Tuning a minibinder against a putative acetyltransferase

The target is a putative acetyltransferase from a viral metagenome, possibly a single domain of it: MEIRKAEIDDIPFLAKLGRKFHEDAGFSPIQSYDEMGFQESLMNIVDNPLAILITMWEEEAFVGALSGGLFPNFFAPSETIAQSGFLCVMPEFRKSQAAKDLTGIFEKWAENMGASIVTYFGNTQSLINKFRKRGFKKTDTVMSLRIKE

The starting design is a helical minibinder of 93 residues: SRRAIDEIRPKIEKLQPELEKLMEKDPDDPETREEAKRLYQQMVKLVHRLQQLIASGDEKEREEARELIQEVIKMMKELLKNNPGLNQEFFKN

In silico complex, binder last:
């Protein structure tokens, strides 16, 4: 398996999977999905030195992806937090090491960028259980309400 | 009163000479890699400070902060271009 940064040529392919990425992040009941808008977001991540889009491949087969960025700690702005955007693993690879490998690379990137904290959002209960075994702490619960259609 | 942007600007002005000195060194040298990483981390923190100024109510300071962010982003891209190991080395297993 190969893990690498997304290239510009990957973006049209990744954009076609966007509804799946959106659903796997747990946002589909509340947040809208727009394929053209998602493609623009992916292009912006690739061009943003404060962000990363990691892809994983088995030969030519797409395995999964993780996006994330660097943000200041609101309560101590000199501290940097690396925060995930979405994490997706294709169904045929979900019993593999793909999620562990993708998050491992993200955490190494975060360390190289000077982050002292790594935060994951939109996780399934299975991922939450795995994170707790790795020493992660639950620090927040995200509550969402759509107030405008 | 003293504006936060006036404290930040001199730190940003020092980045270009530091980047130029770094680019004269061997990017495969471990000490050069650590210097590149440290410089990049400083740039991240400066962008974050500027982003906080954009959230302020002073429109003139916000406009100055937006311009400085673009300068730092440009330098960050130059640093990554000349030191690709900063965000690619750890992809090799």
């Amino acid at each position: 398996m190969e893990i690498r940064k997304a290239e510009i040529d990957d973006i049209p392919f990744l954009a076609k999977l966007g509804r799946k990425f959106h659903e796997d992040a747990g946002f589909s009941p509340i947040q809208s999905y727009d394929e053209m808008g998602f493609q623009e977001s992916l292009m912006n991540i690739v061009d943003n030195p404060l962000a990363i889009l990691i892809t994983m491949w088995e030969e030519e087969a797409f395995v999964g992806a993780l996006s994330g960025g660097l943000f200041p700690n609101f309560f101590a702005p000199s501290e940097t937090i690396a925060q995930s955007g979405f994490l997706c693993v294709m169904p045929e690879f979900r019993k593999s090491q793909a999620a562990k490998d993708l998050t491992g690379i993200f955490e190494k990137w975060a360390e190289n960028m000077g982050a002292s904290i790594v935060t994951y959002f939109g996780n399934t209960q299975s991922l939450i259980n795995k994170f707790r075994k790795r020493g992660f702490k639950k620090t927040d619960t995200v509550m969402s309400l759509r107030i405008k259609e | 009163s003293r504006r936060a942007i006036d404290e930040i600007r001199p730190k940003i002005e020092k980045l270009q000479p530091e980047l130029e000195k770094l680019m004269e060194k061997d990017p495969d040298d471990p000490e050069t890699r650590e210097e590149a990483k440290r410089l990049y981390q400083q740039m991240v923190k400066l962008v974050h400070r500027l982003q906080q100024l954009i959230a302020s109510g002073d429109e003139k300071e916000r406009e100055e902060a937006r311009e400085l962010i673009q300068e730092v982003i440009k330098m960050m891209k130059e640093l990554l271009k000349n030191n690709p190991g900063l965000n690619q080395e750890f992809f090799k297993n």

The structures and outcomes here are all computed, not measured, so read any effect on binding as a prediction.

The site has two neighboring parts. In one, the target presents a largely nonpolar surface made of loop residues P49 and L50 and the strand segment L70, F71 and P72, with D47 and P77 nearby. Binder helices 2 and 3 cover this surface. In the other, a target helix carrying I105, K108, W109, N112 and M113 lies alongside strand residues I3, R4, K5 and I54. Binder helix 4 sets F90 and F91 against this part, and helix 2 also reaches the end of the target helix. Each step mutates the current lead, which at first is the starting design.

Step 1 is F91R in helix 4, which scores below the starting design. The phenylalanine lies against target I3, R4, K5, I54 and I105, whereas the arginine only grazes E2, I3 and R4. Binder F90 also loses target K108 and W109. A charged side chain is probably a poor substitute for a ring among these isoleucines.

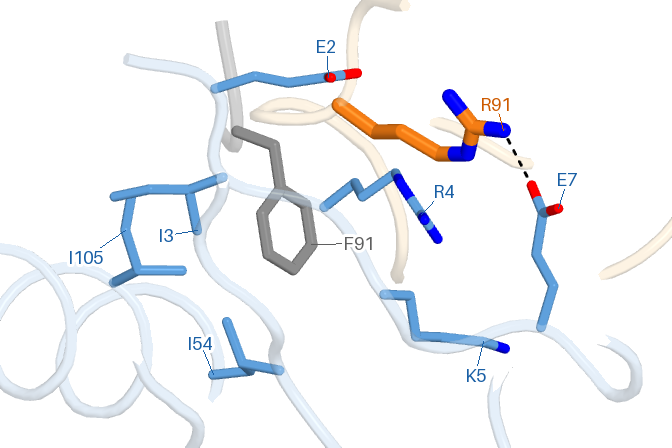
F91R near target I3, R4, K5, I54 and I105, with the old side chain in gray, the new one in orange and target residues in blue. Here and below, any dashes link polar atoms that lie close in one sampled model; the description keeps to bonds found in a majority of the models.

Step 2, N87K in the same helix, is predicted to impair binding severely. The asparagine makes only glancing contact with target K5, W109 and M113, and the lysine variant cannot be placed reliably on the target. A longer, positive side chain near target K5 might be repelled, but there are no new contacts to check that against.

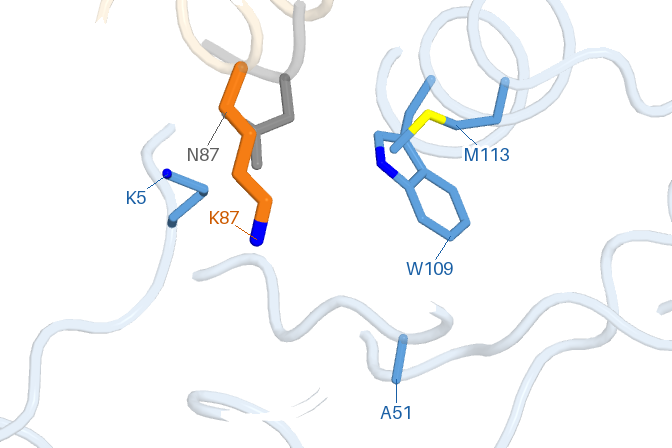
N87K with target K5, A51, W109 and M113.

In step 3, I73L in helix 3 is predicted to be harmless but no help, so the lead is unchanged. Leucine rests on target P49 just as isoleucine does, as one might expect of two nonpolar side chains of equal size.

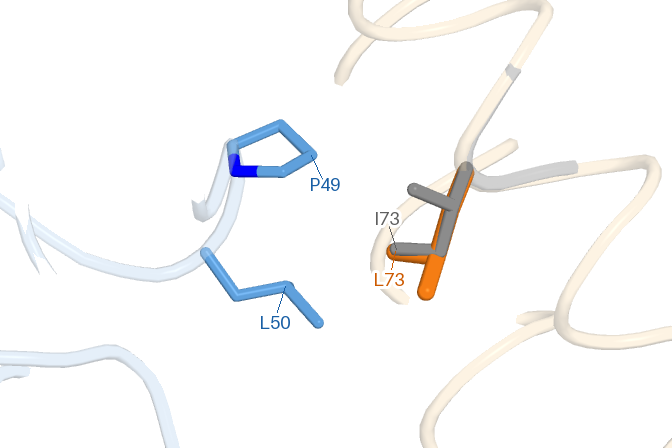
I73L beside target P49 and L50.

Step 4 combines Q41F and H48K in helix 2, and the pair scores far below the current lead. Binder Q41 hydrogen bonds to the backbone of target N112, while binder H48 bonds to the backbone of target L70 and lies against L70, F71, P72 and T80. The variant has no dependable docked arrangement. Removing the glutamine's amide or putting a charge on a nonpolar patch could each be costly, and this step cannot separate them.

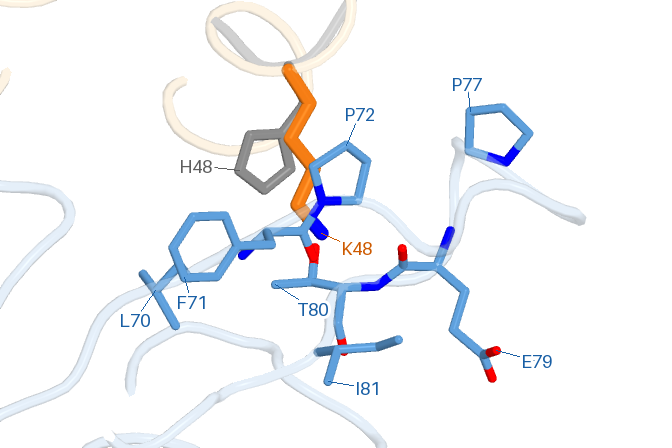
H48K near target L70, F71, P72 and T80, with the variant overlaid on the earlier design's pose.

Step 5 makes Q52R, farther along helix 2, and scores level with the lead, so it is not kept. Both side chains lean on target P77, and the added charge finds no partner.

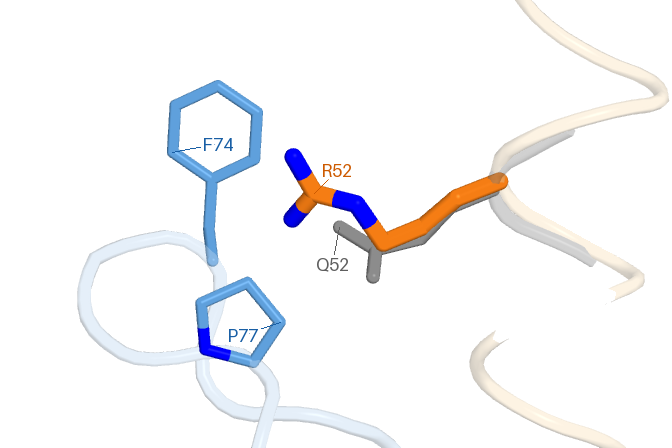
Q52R with target F74 and P77.

Step 6 pairs K77H in helix 3 with F90L in helix 4, a combination predicted to be harmful. Histidine gives up the lysine's salt bridge to target D47, though it hydrogen bonds to that residue's backbone. Leucine keeps the phenylalanine's contacts with target K108 and W109 but loses I105 and N112. Either loss could account for the drop.

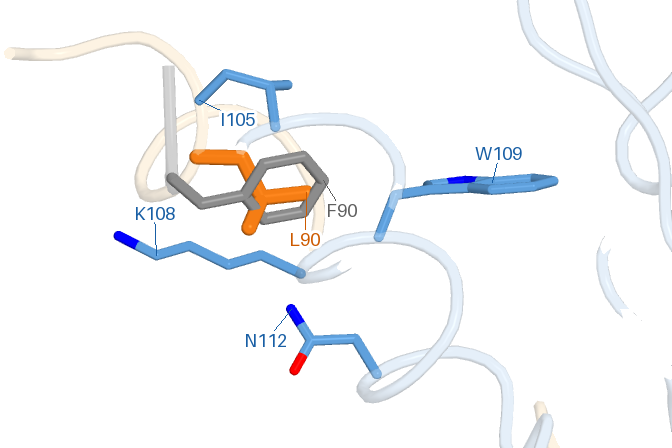
F90L against target I105, K108, W109 and N112.

With I73S in step 7, predicted binding stays about the same, and isoleucine remains in the lead. The small, polar serine only brushes target P49, which suggests that the isoleucine's packing there contributes little.

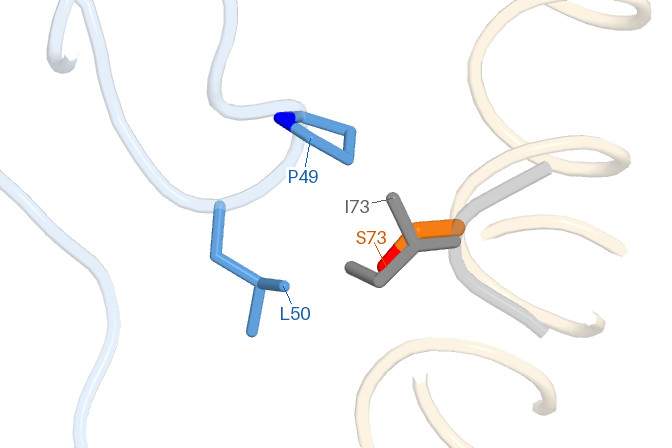
I73S beside target P49 and L50.

Step 8 brings K77N together with F91L and scores below the lead. Asparagine still touches target P49 but has no salt bridge to D47. Leucine retains only target R4 from the phenylalanine's broad footprint. Being nonpolar may not be enough at binder position 91, although the lost charge pair could equally be responsible.

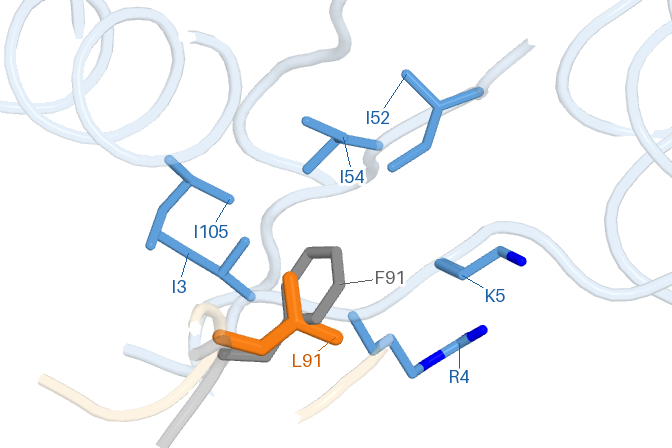
F91L among target I3, R4, K5, I52, I54 and I105.

Step 9, F90M alone, is predicted to improve binding and becomes the current lead. Methionine meets the same target residues as phenylalanine: I105, K108, W109 and N112. The contacts therefore do not explain the gain, though a long, flexible side chain may settle against this helix more comfortably than a rigid ring.

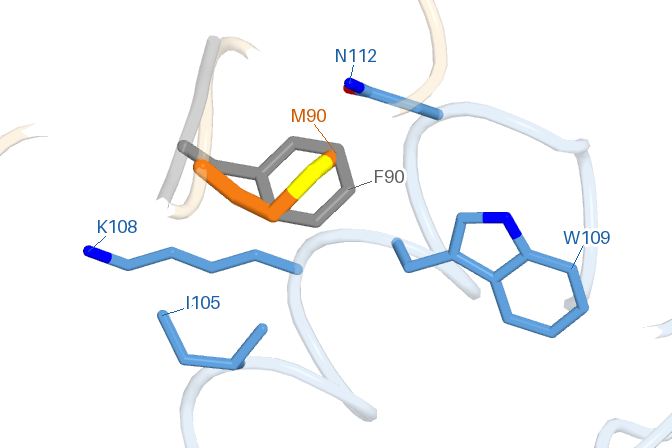
F90M against target I105, K108, W109 and N112.

Step 10 adds H48M in helix 2 and L80M in helix 3. The result scores above the F90M lead, and both mutations are carried forward. At binder position 48, methionine forfeits the histidine's hydrogen bond to the target L70 backbone, but keeps L70, F71 and P72 and also reaches L50 and T80. Binder L80 touched target P49, whereas M80 has no consistent partner.

Elsewhere, binder Q52 and K77 gain hydrogen bonds to the backbones of target F74 and D47, respectively, and binder N87 gains one to target K5. Binder Y40 loses its bond to the target P49 backbone, and Q41 and V44 on the same helix shed some packing. A better nonpolar fit by M48 is a plausible reason for the gain, but neither mutation is tested alone.

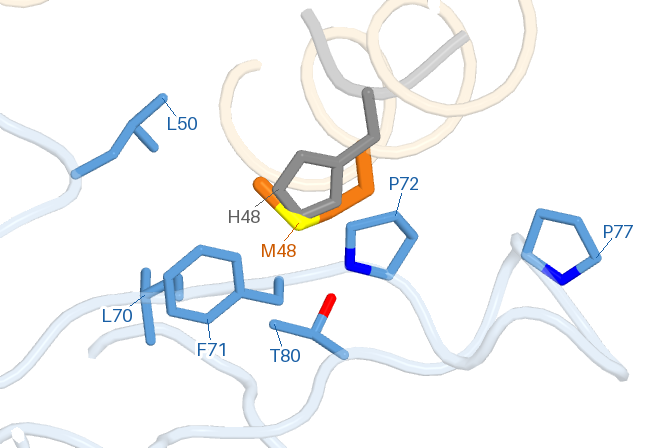
H48M with target L50, L70, F71, P72 and T80.

In step 11, Q52H is predicted to be helpful, and it joins the lead. Histidine preserves the glutamine's hydrogen bond to the target F74 backbone and its packing against F74 and P77, and adds P72. A flat, polar ring can lie against prolines while still hydrogen bonding, which may be its advantage. Arginine made no difference here, although it was tried on an earlier lead.

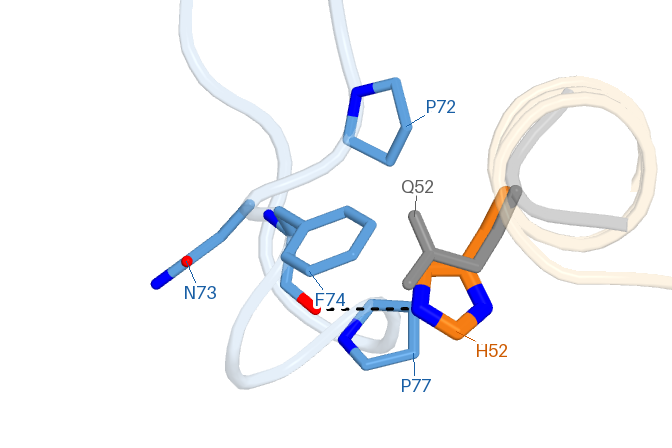
Q52H with target P72, N73, F74 and P77.

Step 12 is M90A, and it scores below the current lead. In that lead, binder M90 now lies against target N112 and M113, with its backbone hydrogen bonded to N112. Alanine touches target K108 and W109 instead, and the binder sits differently. Helix 2 recovers some earlier contacts, but binder K37 loses target N112 and binder M48 loses target L50. A methyl group is probably too small to maintain the lead's arrangement.

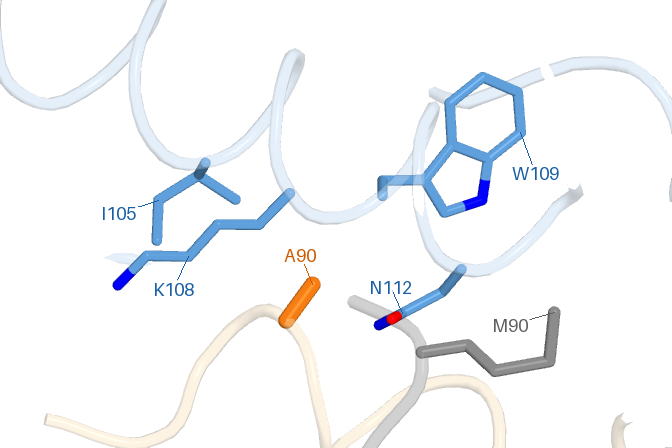
M90A near target I105, K108, W109 and N112, with the old binder overlaid on the new pose.

Step 13 places K37P in helix 2 and is predicted to impair binding. The lysine packs against target N112 and hydrogen bonds to it, while proline makes no lasting contact with the target. Some contacts are gained nearby, but binder M48 loses target L50 and binder H52 loses target P72. Proline lacks a backbone amide hydrogen, so it may also disturb the helix that carries these residues.

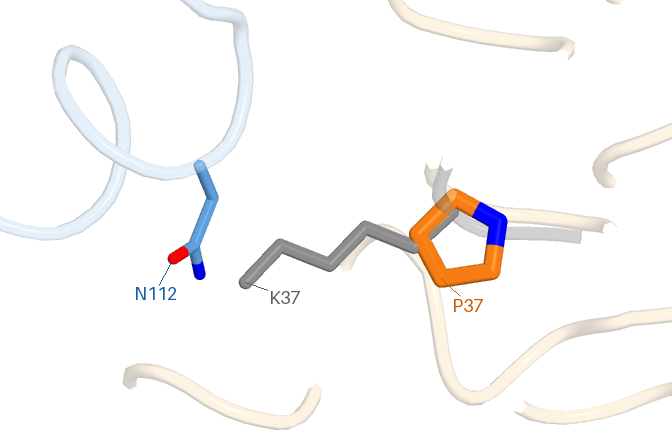
K37P beside target N112.

N87Y, in step 14, scores below the lead. Tyrosine lies against target K5 but does not reproduce the asparagine's hydrogen bond to it. Along helix 4, the binder E89 backbone loses its bond to target N112, and binder F91 and K92 both lose target I3. Since lysine also fared poorly here, the position seems to suit a small, neutral, polar residue.

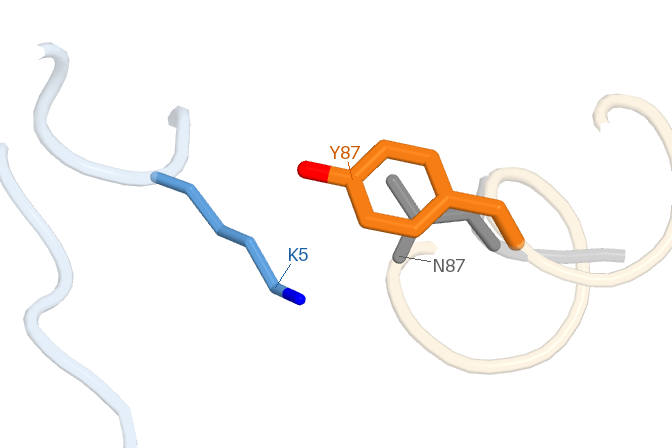
N87Y beside target K5.

Step 15 combines I73E in helix 3 with E89D in helix 4 and is predicted to be harmful, so neither is kept. Glutamate still rests on target P49, but aspartate loses the backbone hydrogen bond that binder E89 made to target N112 and has no stable contact. The earlier tolerance of leucine and serine at binder position 73 points toward E89D, yet neither of those tested a negative charge, so the cause remains open.

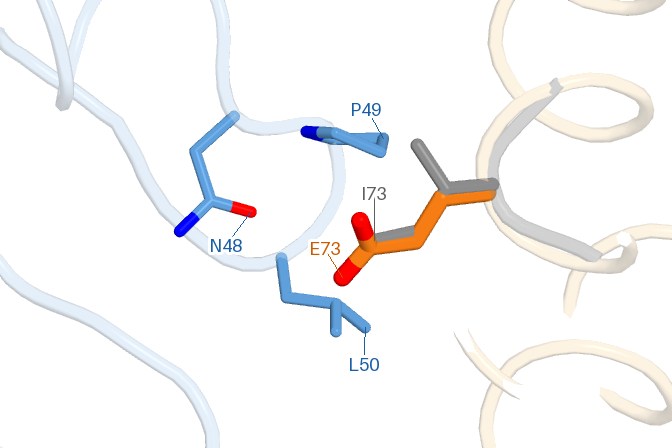
I73E with target N48, P49 and L50.

The best design is the lead from step 11, which carries H48M, Q52H, L80M and F90M. It scores far above the start and has a confidently predicted interface. Its sequence is: SRRAIDEIRPKIEKLQPELEKLMEKDPDDPETREEAKRLYQQMVKLVMRLQHLIASGDEKEREEARELIQEVIKMMKELMKNNPGLNQEMFKN

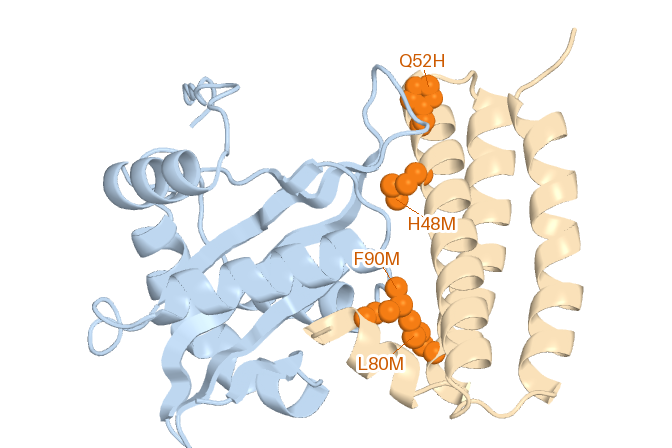
The final complex, with the target in pale blue, the binder in pale orange and the side chains that differ from the start as orange spheres.

For this target, the predictions favor nonpolar packing supported by hydrogen bonds, many of them to the target backbone. On binder helix 2, that means valines at 44 and 47 against target L50, and a histidine at 52 that both packs and hydrogen bonds in the target's P72, F74 and P77 region. Methionine at binder position 48 covers the target's L50 and L70 to P72 patch, and is favored at least in company with M80. On helix 4, the predictions favor a long, flexible methionine at 90 and a phenylalanine at 91 spread across the target's isoleucines.

The polar contacts that appear worth keeping are binder K37, Q41 and the E89 backbone with target N112, binder N87 with target K5, and binder K77 with target D47, although Q41, K77 and E89 were only changed in pairs. Binder position 73 accepts either leucine or serine. The predictions argue against proline at 37, lysine or tyrosine at 87, alanine at 90 and arginine at 91. Less certainly, because each came with a second mutation, they also disfavor lysine at 48, glutamate at 73 and leucine at 90 or 91.